# A helical minibinder against a DUF4280 protein

A tyrosine in a surface loop marks this site on the DUF4280 domain-containing protein from Paenibacillus sp. KS1, and side chains from two helices of a 92-residue minibinder gather around it. All structures and outcomes here are computed, so they are plausible predictions that no experiment has checked.

Target sequence: MQPYVVAGATIKCNCGSSTSRLKVEKSHGVYIRGKVQLNVNDYKPNANIESFGLCSSRANPDVQRAGGPVRCNPNVATSWIYGKKDMLVGKQPALLNISQNSCMYQGTIRIVDNGQLS

Starting binder: MSEEERRAEREAAELRRKLERKEAAFERRYGMTNQEAVAPVFSGEADDPAQKRMSYIITQAEITFKHYDNGAISPAEAVRRLKGLDLDYDLQ

Structure prediction before any mutation:
């Protein structure tokens, strides 16, 4: 099974109360079994990365202020690391199941299901 | 540039060199780069606690430097995050 990630993939933040999923507003024109293949540039809040429910990160000032979890508003500022550099999807490296990111509140975001078998 | 900002930039440069040494040490010890090892570490196939911790540290440091290099975090913030990762773990 190729490690490529498609729209509908399940992602998890280690500071989040729930998993969420990856999406894309416009296809890059590359598909795996009818599902849109993703690239490392698919990291933008709301357009690509849905909320992880509640955030418990102590680096989140609202968590400190509230003394507990607050609504997750993902703040992801850069593309994913560990894409497939020699395979471009829409002029960017293909997103892989091993790709990782983090939000500005230091939550680590990982892909826990690449979405191909859903 | 402020003196504090220049100091943080120098510290980040020192920590980047330390990350490079740790990446080399990982490859020497496990016979593969950290990127090659990430899948077995997260899937549980790499049932070696030292490898798992070392891979976690390298991966988080690489993400932090990506944020730093792209200007998403300041030098001081990058240094703060990197110092929290124990880059000296399991170095020989």
């Amino acid at each position: 099974m190729q490690p490529y990630v498609v729209a509908g993939a399940t992602i998890k933040c280690n500071c989040g109360s729930s998993t969420s999923r990856l999406k894309v507003e416009k296809s890059h024109g590359v598909y795996i079994r009818g599902k849109v293949q993703l690239n490392v540039n698919d990291y933008k809040p709301n357009a690509n990365i849905e909320s992880f429910g509640l955030c418990s990160s102590r680096a989140n000032p609202d968590v400190q202020r509230a003394g507990g979890p607050v609504r997750c508003n993902p703040n992801v500022a850069t593309s994913w690391i560990y894409g497939k550099k020699d395979m471009l999807v829409g002029k960017q490296p293909a997103l892989l199941n091993i790709s990782q990111n983090s939000c500005m509140y230091q939550g680590t975001i990982r892909i826990v299901d690449n979405g191909q078998l859903s | 540039m402020s003196e504090e900002e220049r100091r943080a930039e120098r510290e980040a440069a020192e920590l980047r060199r330390k990350l490079e040494r740790k990446e080399a040490a990982f490859e020497r010890r496990y016979g593969m780069t950290n990127q090659e090892a990430v899948a077995p570490v997260f899937s549980g196939e790499a049932d070696d606690p030292a490898q798992k911790r070392m891979s976690y540290i390298i991966t988080q440091a690489e993400i932090t430097f990506k944020h730093y290099d792209n200007g998403a975090i300041s030098p001081a913030e990058a240094v703060r995050r990197l110092k929290g990762l124990d880059l000296d773990y399991d170095l020989q």

At the start, the binder's helices 2 and 3 share that tyrosine, target Tyr82. Helix 3 continues across target Ile81, Ser79 and Thr78, the loop after it covers target Met104, and helix 4 reaches target Gln106. Each edit changes a binder residue in the running best, which is initially the starting binder.

## Helix 3 and its surroundings

The edit p.Lys66Glu is predicted to diminish binding sharply. Binder Lys66, on helix 3, lies against target Thr78, Ser79 and Ile81 and forms a hydrogen bond with Ser79. With glutamate, the binder cannot be placed reliably. A shorter, acidic side chain may be unable to reproduce lysine's long nonpolar stem and hydrogen-donating tip.

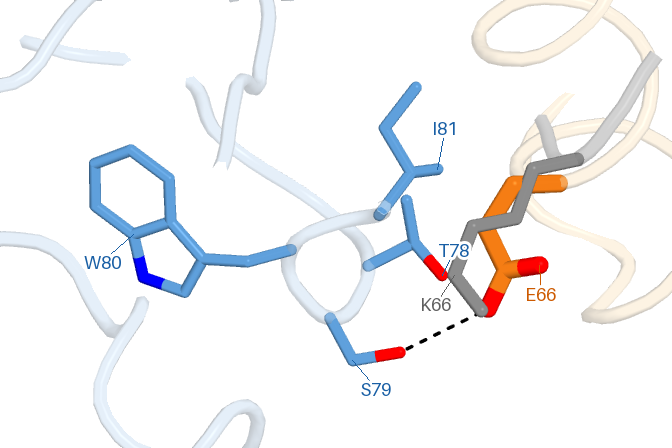
The p.Lys66Glu edit, with the old side chain in gray, the new one in orange, and target Thr78, Ser79, Trp80 and Ile81 in blue. The close-ups each come from a single predicted structure, whose polar contacts are dashed; a bond that most other predictions lack is treated as absent in the text.

With p.Ile63Asn, predicted binding is much weaker. Binder Ile63, in the middle of helix 3, rests on target Ile81, Gln100 and Asn101, whereas the asparagine design yields no dependable binding arrangement. Burying a polar amide beside the target's isoleucine is probably costly.

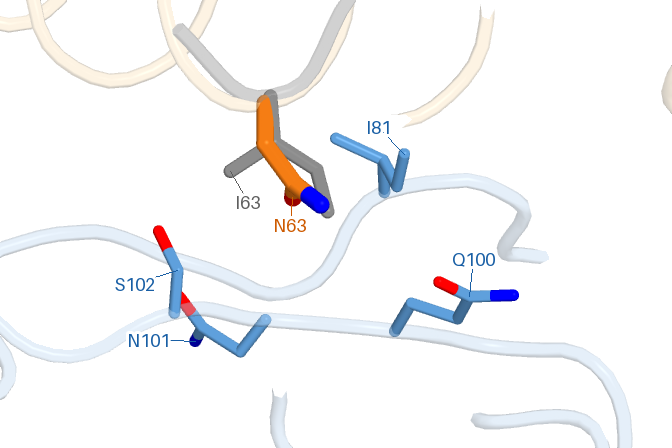
The p.Ile63Asn edit beside target Ile81, Gln100, Asn101 and Ser102.

The edit p.Thr59Asp is expected to hurt. Binder Thr59, a turn earlier on helix 3, sits against target Tyr82 and Gln100, and aspartate keeps those contacts while hydrogen bonding to both. Binder Pro40 also meets target Asn97 and binder Asn70 bonds to the backbone of target Ala77, but binder Phe42 leaves target Arg110. The new bonds may not repay the cost of stripping water from a carboxylate.

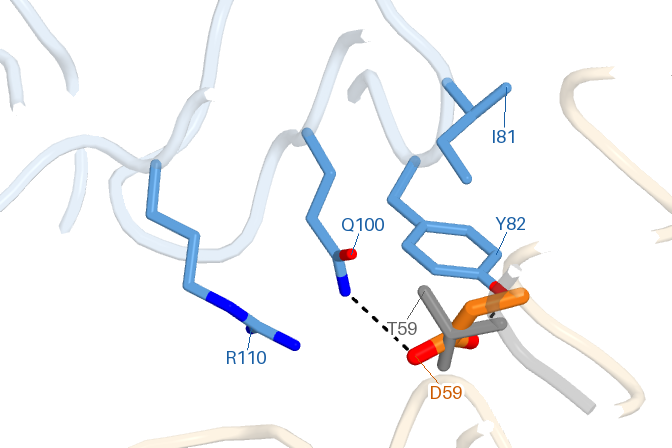
The p.Thr59Asp edit with target Ile81, Tyr82, Gln100 and Arg110.

Predicted binding is essentially unchanged by p.Glu77Arg, which is not kept. Binder Glu77, on helix 4, only grazes target Gln106, and arginine finds no lasting partner. Such a peripheral location would explain why reversing the charge matters so little.

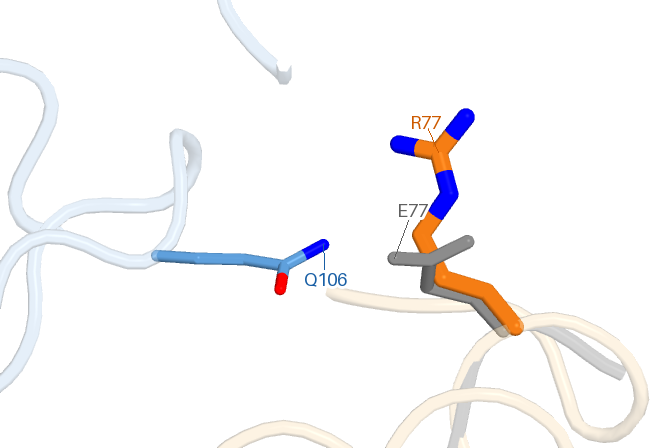
The p.Glu77Arg edit near target Gln106.

The edit p.Thr59His is computed to be strongly unfavorable. Where threonine fits against target Tyr82 and Gln100, histidine leaves the binder's placement uncertain. Its ring may be too large for the space. Together with the aspartate result, this suggests a preference for a small, uncharged side chain.

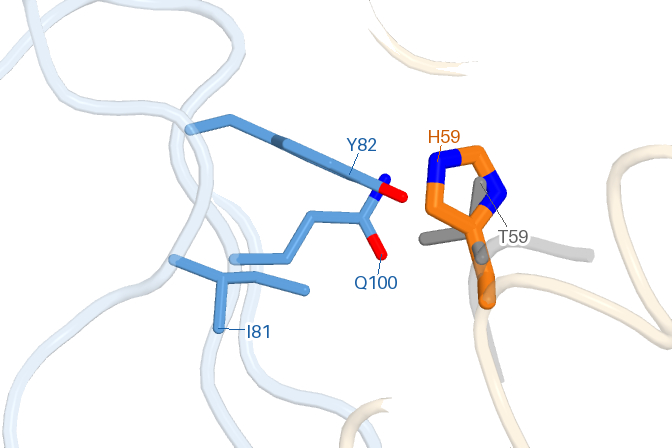
The p.Thr59His edit among target Ile81, Tyr82 and Gln100.

Predicted binding is weaker with p.Lys66Leu. Leucine offers nonpolar surface for target Ile81 but cannot replace lysine's side-chain hydrogen bond to target Ser79, and no trustworthy complex emerges. The penalty is smaller than with glutamate, hinting that a negative charge adds a cost of its own.

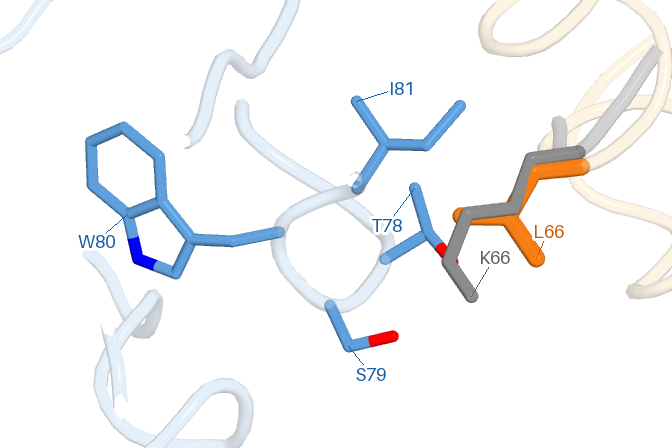
The p.Lys66Leu edit beside target Thr78, Ser79, Trp80 and Ile81.

## The target's Met104 edge and Ile81 patch

The edit p.Ala72Gln is predicted to diminish binding. Binder Ala72, in the loop after helix 3, leans on target Met104. Glutamine retains that contact and reaches target Ala77, but binder Phe42 loses target Arg110 and binder Ile63 loses target Gln100. Making room for a longer side chain may shift the binder as a whole.

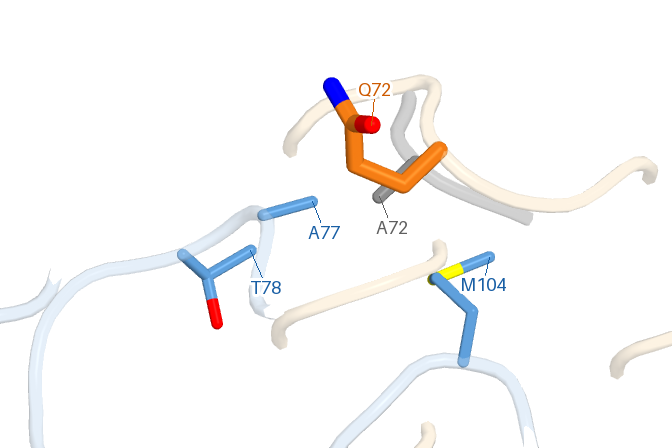
The p.Ala72Gln edit with target Ala77, Thr78 and Met104.

The design with p.Arg81His is computed to be unfavorable. From helix 4, binder Arg81 lies along target Gln106 and donates a hydrogen bond to the backbone of target Met104. The histidine design has no well-defined position on the target, perhaps because the shorter, mostly neutral ring cannot do the work of arginine's long, charged side chain.

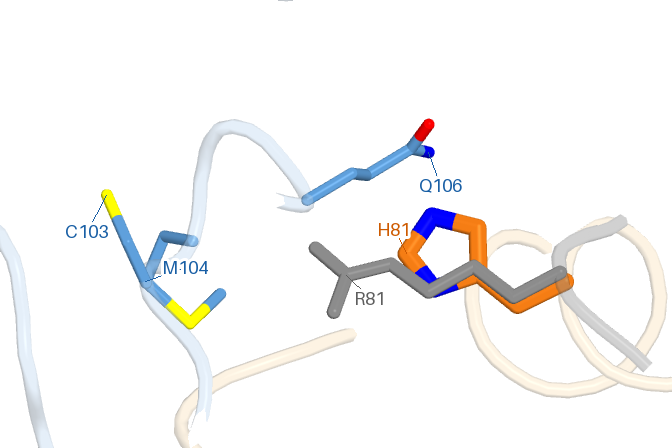
The p.Arg81His edit near target Cys103, Met104 and Gln106.

The edit p.Ile63Leu is predicted to boost binding greatly, and this design becomes the running best. Leucine keeps isoleucine's contacts with target Ile81 and Asn101, while both it and binder Thr59 let go of target Gln100. New hydrogen bonds link binder Gln35 to the backbone of target Gly83 and binder Asn70 to that of target Ala77. Moving the side-chain branch one carbon outward preserves hydrophobicity and may let the helices seat more comfortably.

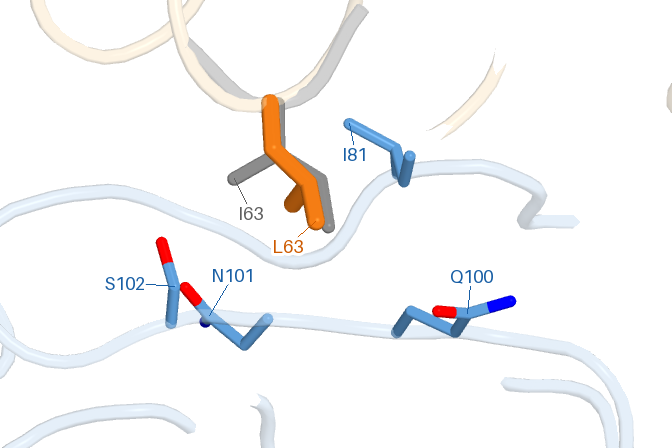
The p.Ile63Leu edit beside target Ile81, Gln100, Asn101 and Ser102.

## The binder's C-terminal region and the target's Thr78 rim

The edit p.Tyr89Phe is computed to be neutral and is not carried forward. Binder position 89 lies in the terminal loop, where neither ring makes a persistent target contact, so the hydroxyl has no evident role in the interface.

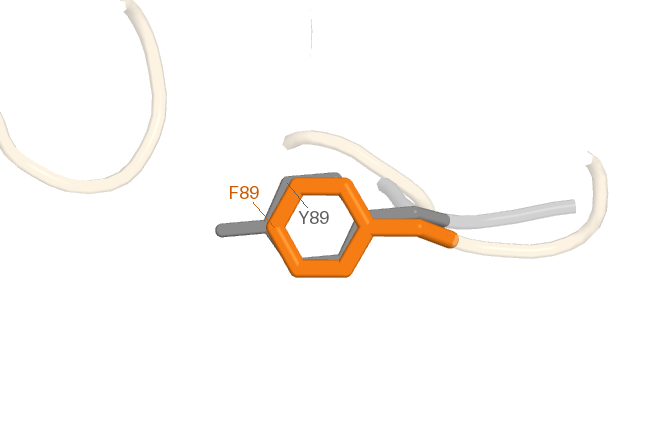
The p.Tyr89Phe edit, with no target residue close enough to be drawn.

With p.Arg81Leu, predicted binding is far weaker. In the running best, binder Arg81 rests on target Gln106, and leucine does too. Elsewhere, binder Gln35 and His67 lose their bonds to the backbones of target Gly83 and Ser102, respectively, and binder Val38 parts from target Ile98. Binder His67 does gain target Ala77, and binder Ile73 gains target Met104. These scattered changes suggest that arginine's length or charge helps orient the binder.

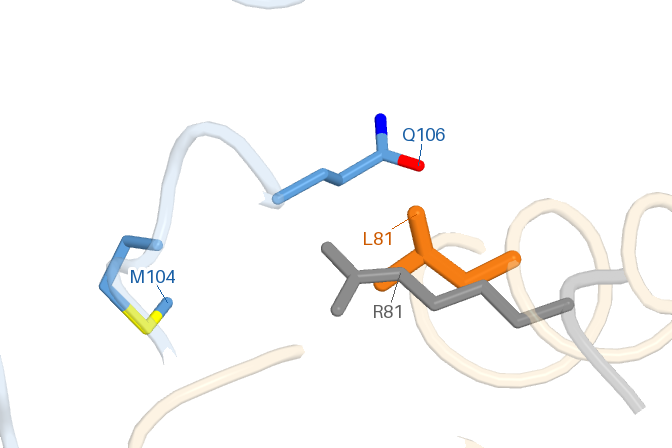
The p.Arg81Leu edit with target Met104 and Gln106.

The edit p.Asn70Trp is expected to hurt. At the end of helix 3, binder Asn70 touches target Thr78 and hydrogen bonds to the backbone of target Ala77. Tryptophan retains only the Thr78 contact, and its extra surface apparently does not make up for the small amide's bond.

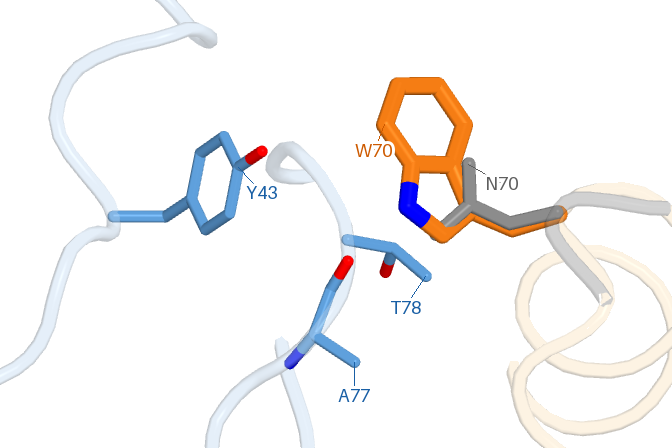
The p.Asn70Trp edit near target Tyr43, Ala77 and Thr78.

Predicted binding is stronger with p.His67Leu, which joins p.Ile63Leu in the running best. Binder His67, on helix 3, contacts target Thr78 and Ser102 and bonds to the Ser102 backbone. Leucine merely brushes target Ala77, Thr78, Ser102 and Met104, while binder Leu63 picks up target Gln100. The lighter local contacts do not readily explain the gain. Leucine may be easier to shield from water, and it generally favors a helix more than histidine does.

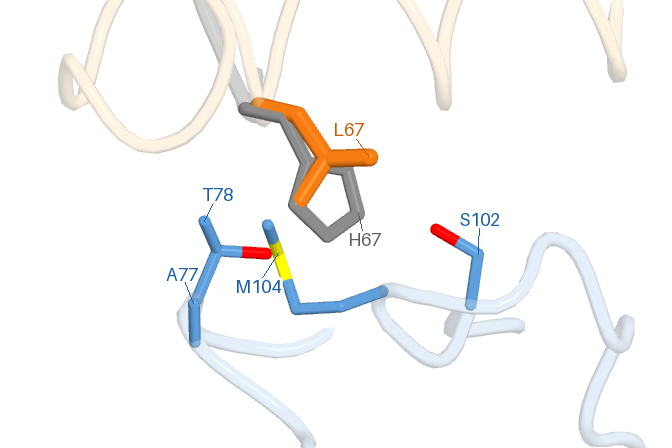
The p.His67Leu edit among target Ala77, Thr78, Ser102 and Met104.

## The flanks and center of the helical face

The edit p.Phe42Ile leaves predicted binding about the same, so phenylalanine stays. In the running best, binder Phe42 on helix 2 has no consistent target partner, and isoleucine only skims target Arg110. The Arg110 contact comes and goes between designs and seems to contribute little.

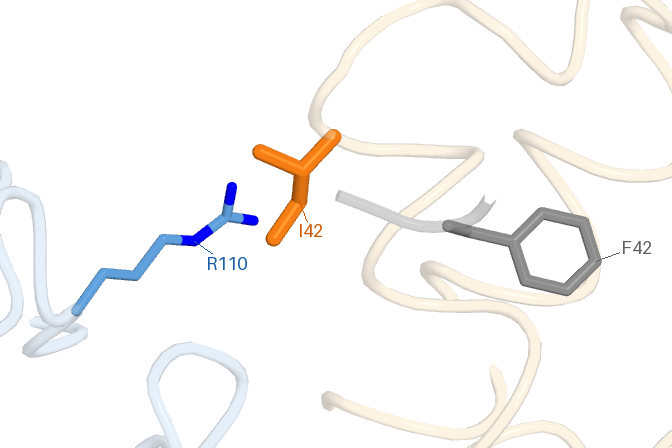
The p.Phe42Ile edit near target Arg110, with the old binder laid onto the new pose.

The edit p.Ser55Asn is expected to help and is carried into the running best. Neither serine nor asparagine at this helix 3 position steadily engages the target, and the only contact change is that binder Leu63 releases target Gln100. The contacts leave this improvement unexplained.

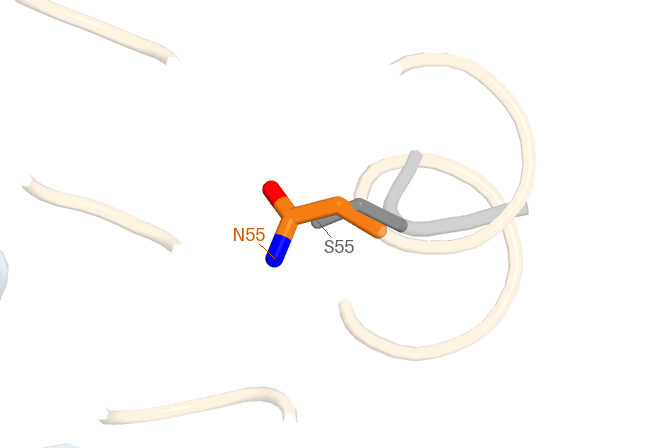
The p.Ser55Asn edit, with no target residue near enough to show.

The design with p.Leu63Phe is computed to be highly unfavorable. Binder Leu63 now nestles against target Ile81, Asn101 and Ser102, and phenylalanine adds target Thr78. Binder Leu67 also settles on Thr78, binder Asn70 trades packing for a hydrogen bond there, and binder Glu62 bonds to target Tyr82. However, the bonds from binder Gln35 to target Gly83 and from binder Gln60 to target Thr108 disappear. The larger ring may lever the binder away from those anchors.

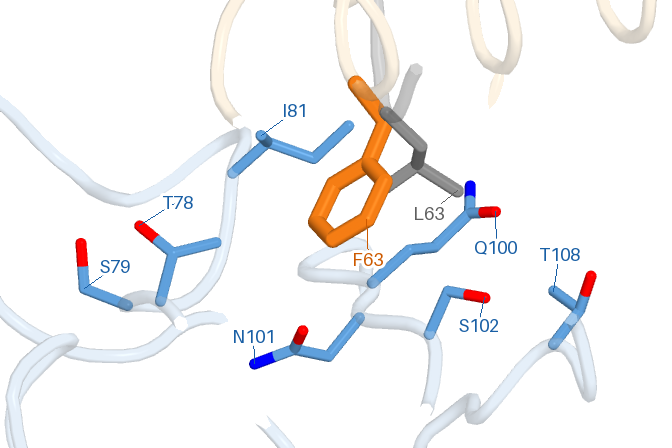
The p.Leu63Phe edit with target Thr78, Ser79, Ile81, Gln100, Asn101, Ser102 and Thr108.

The edit p.Arg81Ile is predicted to diminish binding. Isoleucine gives up arginine's contact with target Gln106 and finds no replacement, although binder Glu62 gains a hydrogen bond to target Tyr82. As with histidine and leucine, the likely shortfall is reach, charge or both.

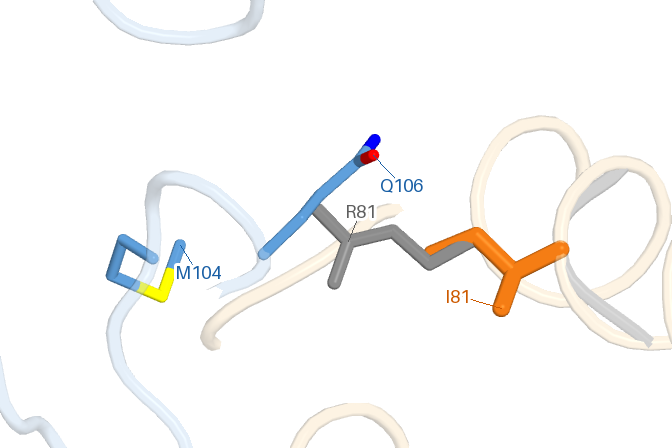
The p.Arg81Ile edit near target Met104 and Gln106.

With p.Lys66Asp, predicted binding is much weaker. Aspartate still touches target Ile81 and forms a hydrogen bond with target Thr78, but it gives up lysine's packing against target Thr78 and Ser79 and the bond to Ser79. Binder Glu62 bonds to target Tyr82, while binder Gln35 loses target Gly83. The result echoes glutamate and suggests that this stretch of the target suits acidic side chains poorly.

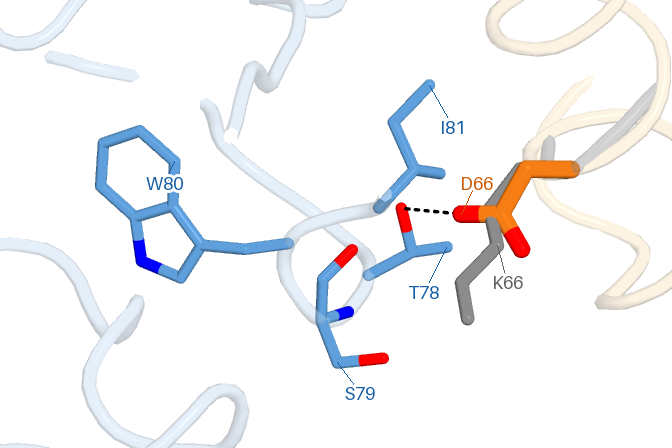
The p.Lys66Asp edit beside target Thr78, Ser79, Trp80 and Ile81.

## The whole interface

The best design overall is p.Ser55Asn + p.Ile63Leu + p.His67Leu. Its predicted binding is far stronger than the starting binder's, and its interface is modelled with confidence.

Final binder: MSEEERRAEREAAELRRKLERKEAAFERRYGMTNQEAVAPVFSGEADDPAQKRMNYIITQAELTFKLYDNGAISPAEAVRRLKGLDLDYDLQ

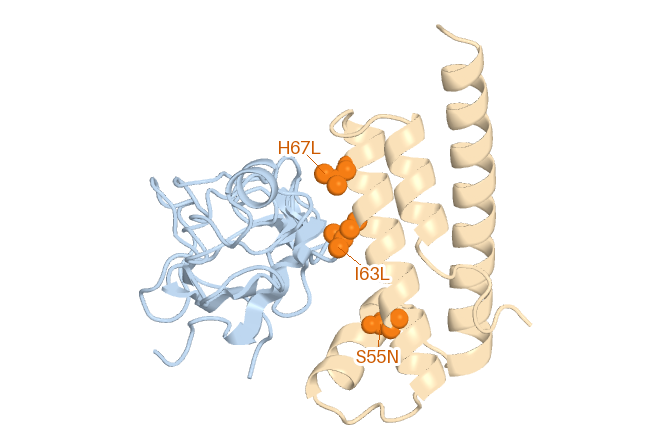
The final complex, with the target in pale blue, the binder in pale orange and the side chains that differ from the start as orange spheres.

The predictions favor a medium-sized hydrophobic side chain at binder position 63, against target Ile81, Asn101 and Ser102. Leucine does far better than isoleucine, while a polar amide or an aromatic ring does badly. They also favor long, positively charged residues on either side: binder Lys66 along target Thr78, Ser79 and Ile81, and binder Arg81 against target Gln106. Every replacement tried at these two positions weakens predicted binding.

Around target Tyr82, the favored design keeps the small, neutral binder Thr59, along with binder Asn34, Gln35 and Val38. Hydrogen bonds from binder Gln35 to target Gly83 and from binder Gln60 to target Thr108 look worth preserving, though positions 34, 35, 38 and 60 are untested. Toward target Thr78 and Met104, the predictions prefer leucine to histidine at binder position 67, and compact residues at binder Asn70 and Ala72. Binder Asn55 is favored for no visible reason, and the edits tried at binder positions 42, 77 and 89 make little difference.

The predictions argue against acids at binder positions 59 and 66, added bulk at 59, 63, 70 and 72, and shorter side chains at 81. Several disfavored designs gain contacts at the edited residue while losing others farther away, so an added contact is best judged by how the rest of the binder sits on the target.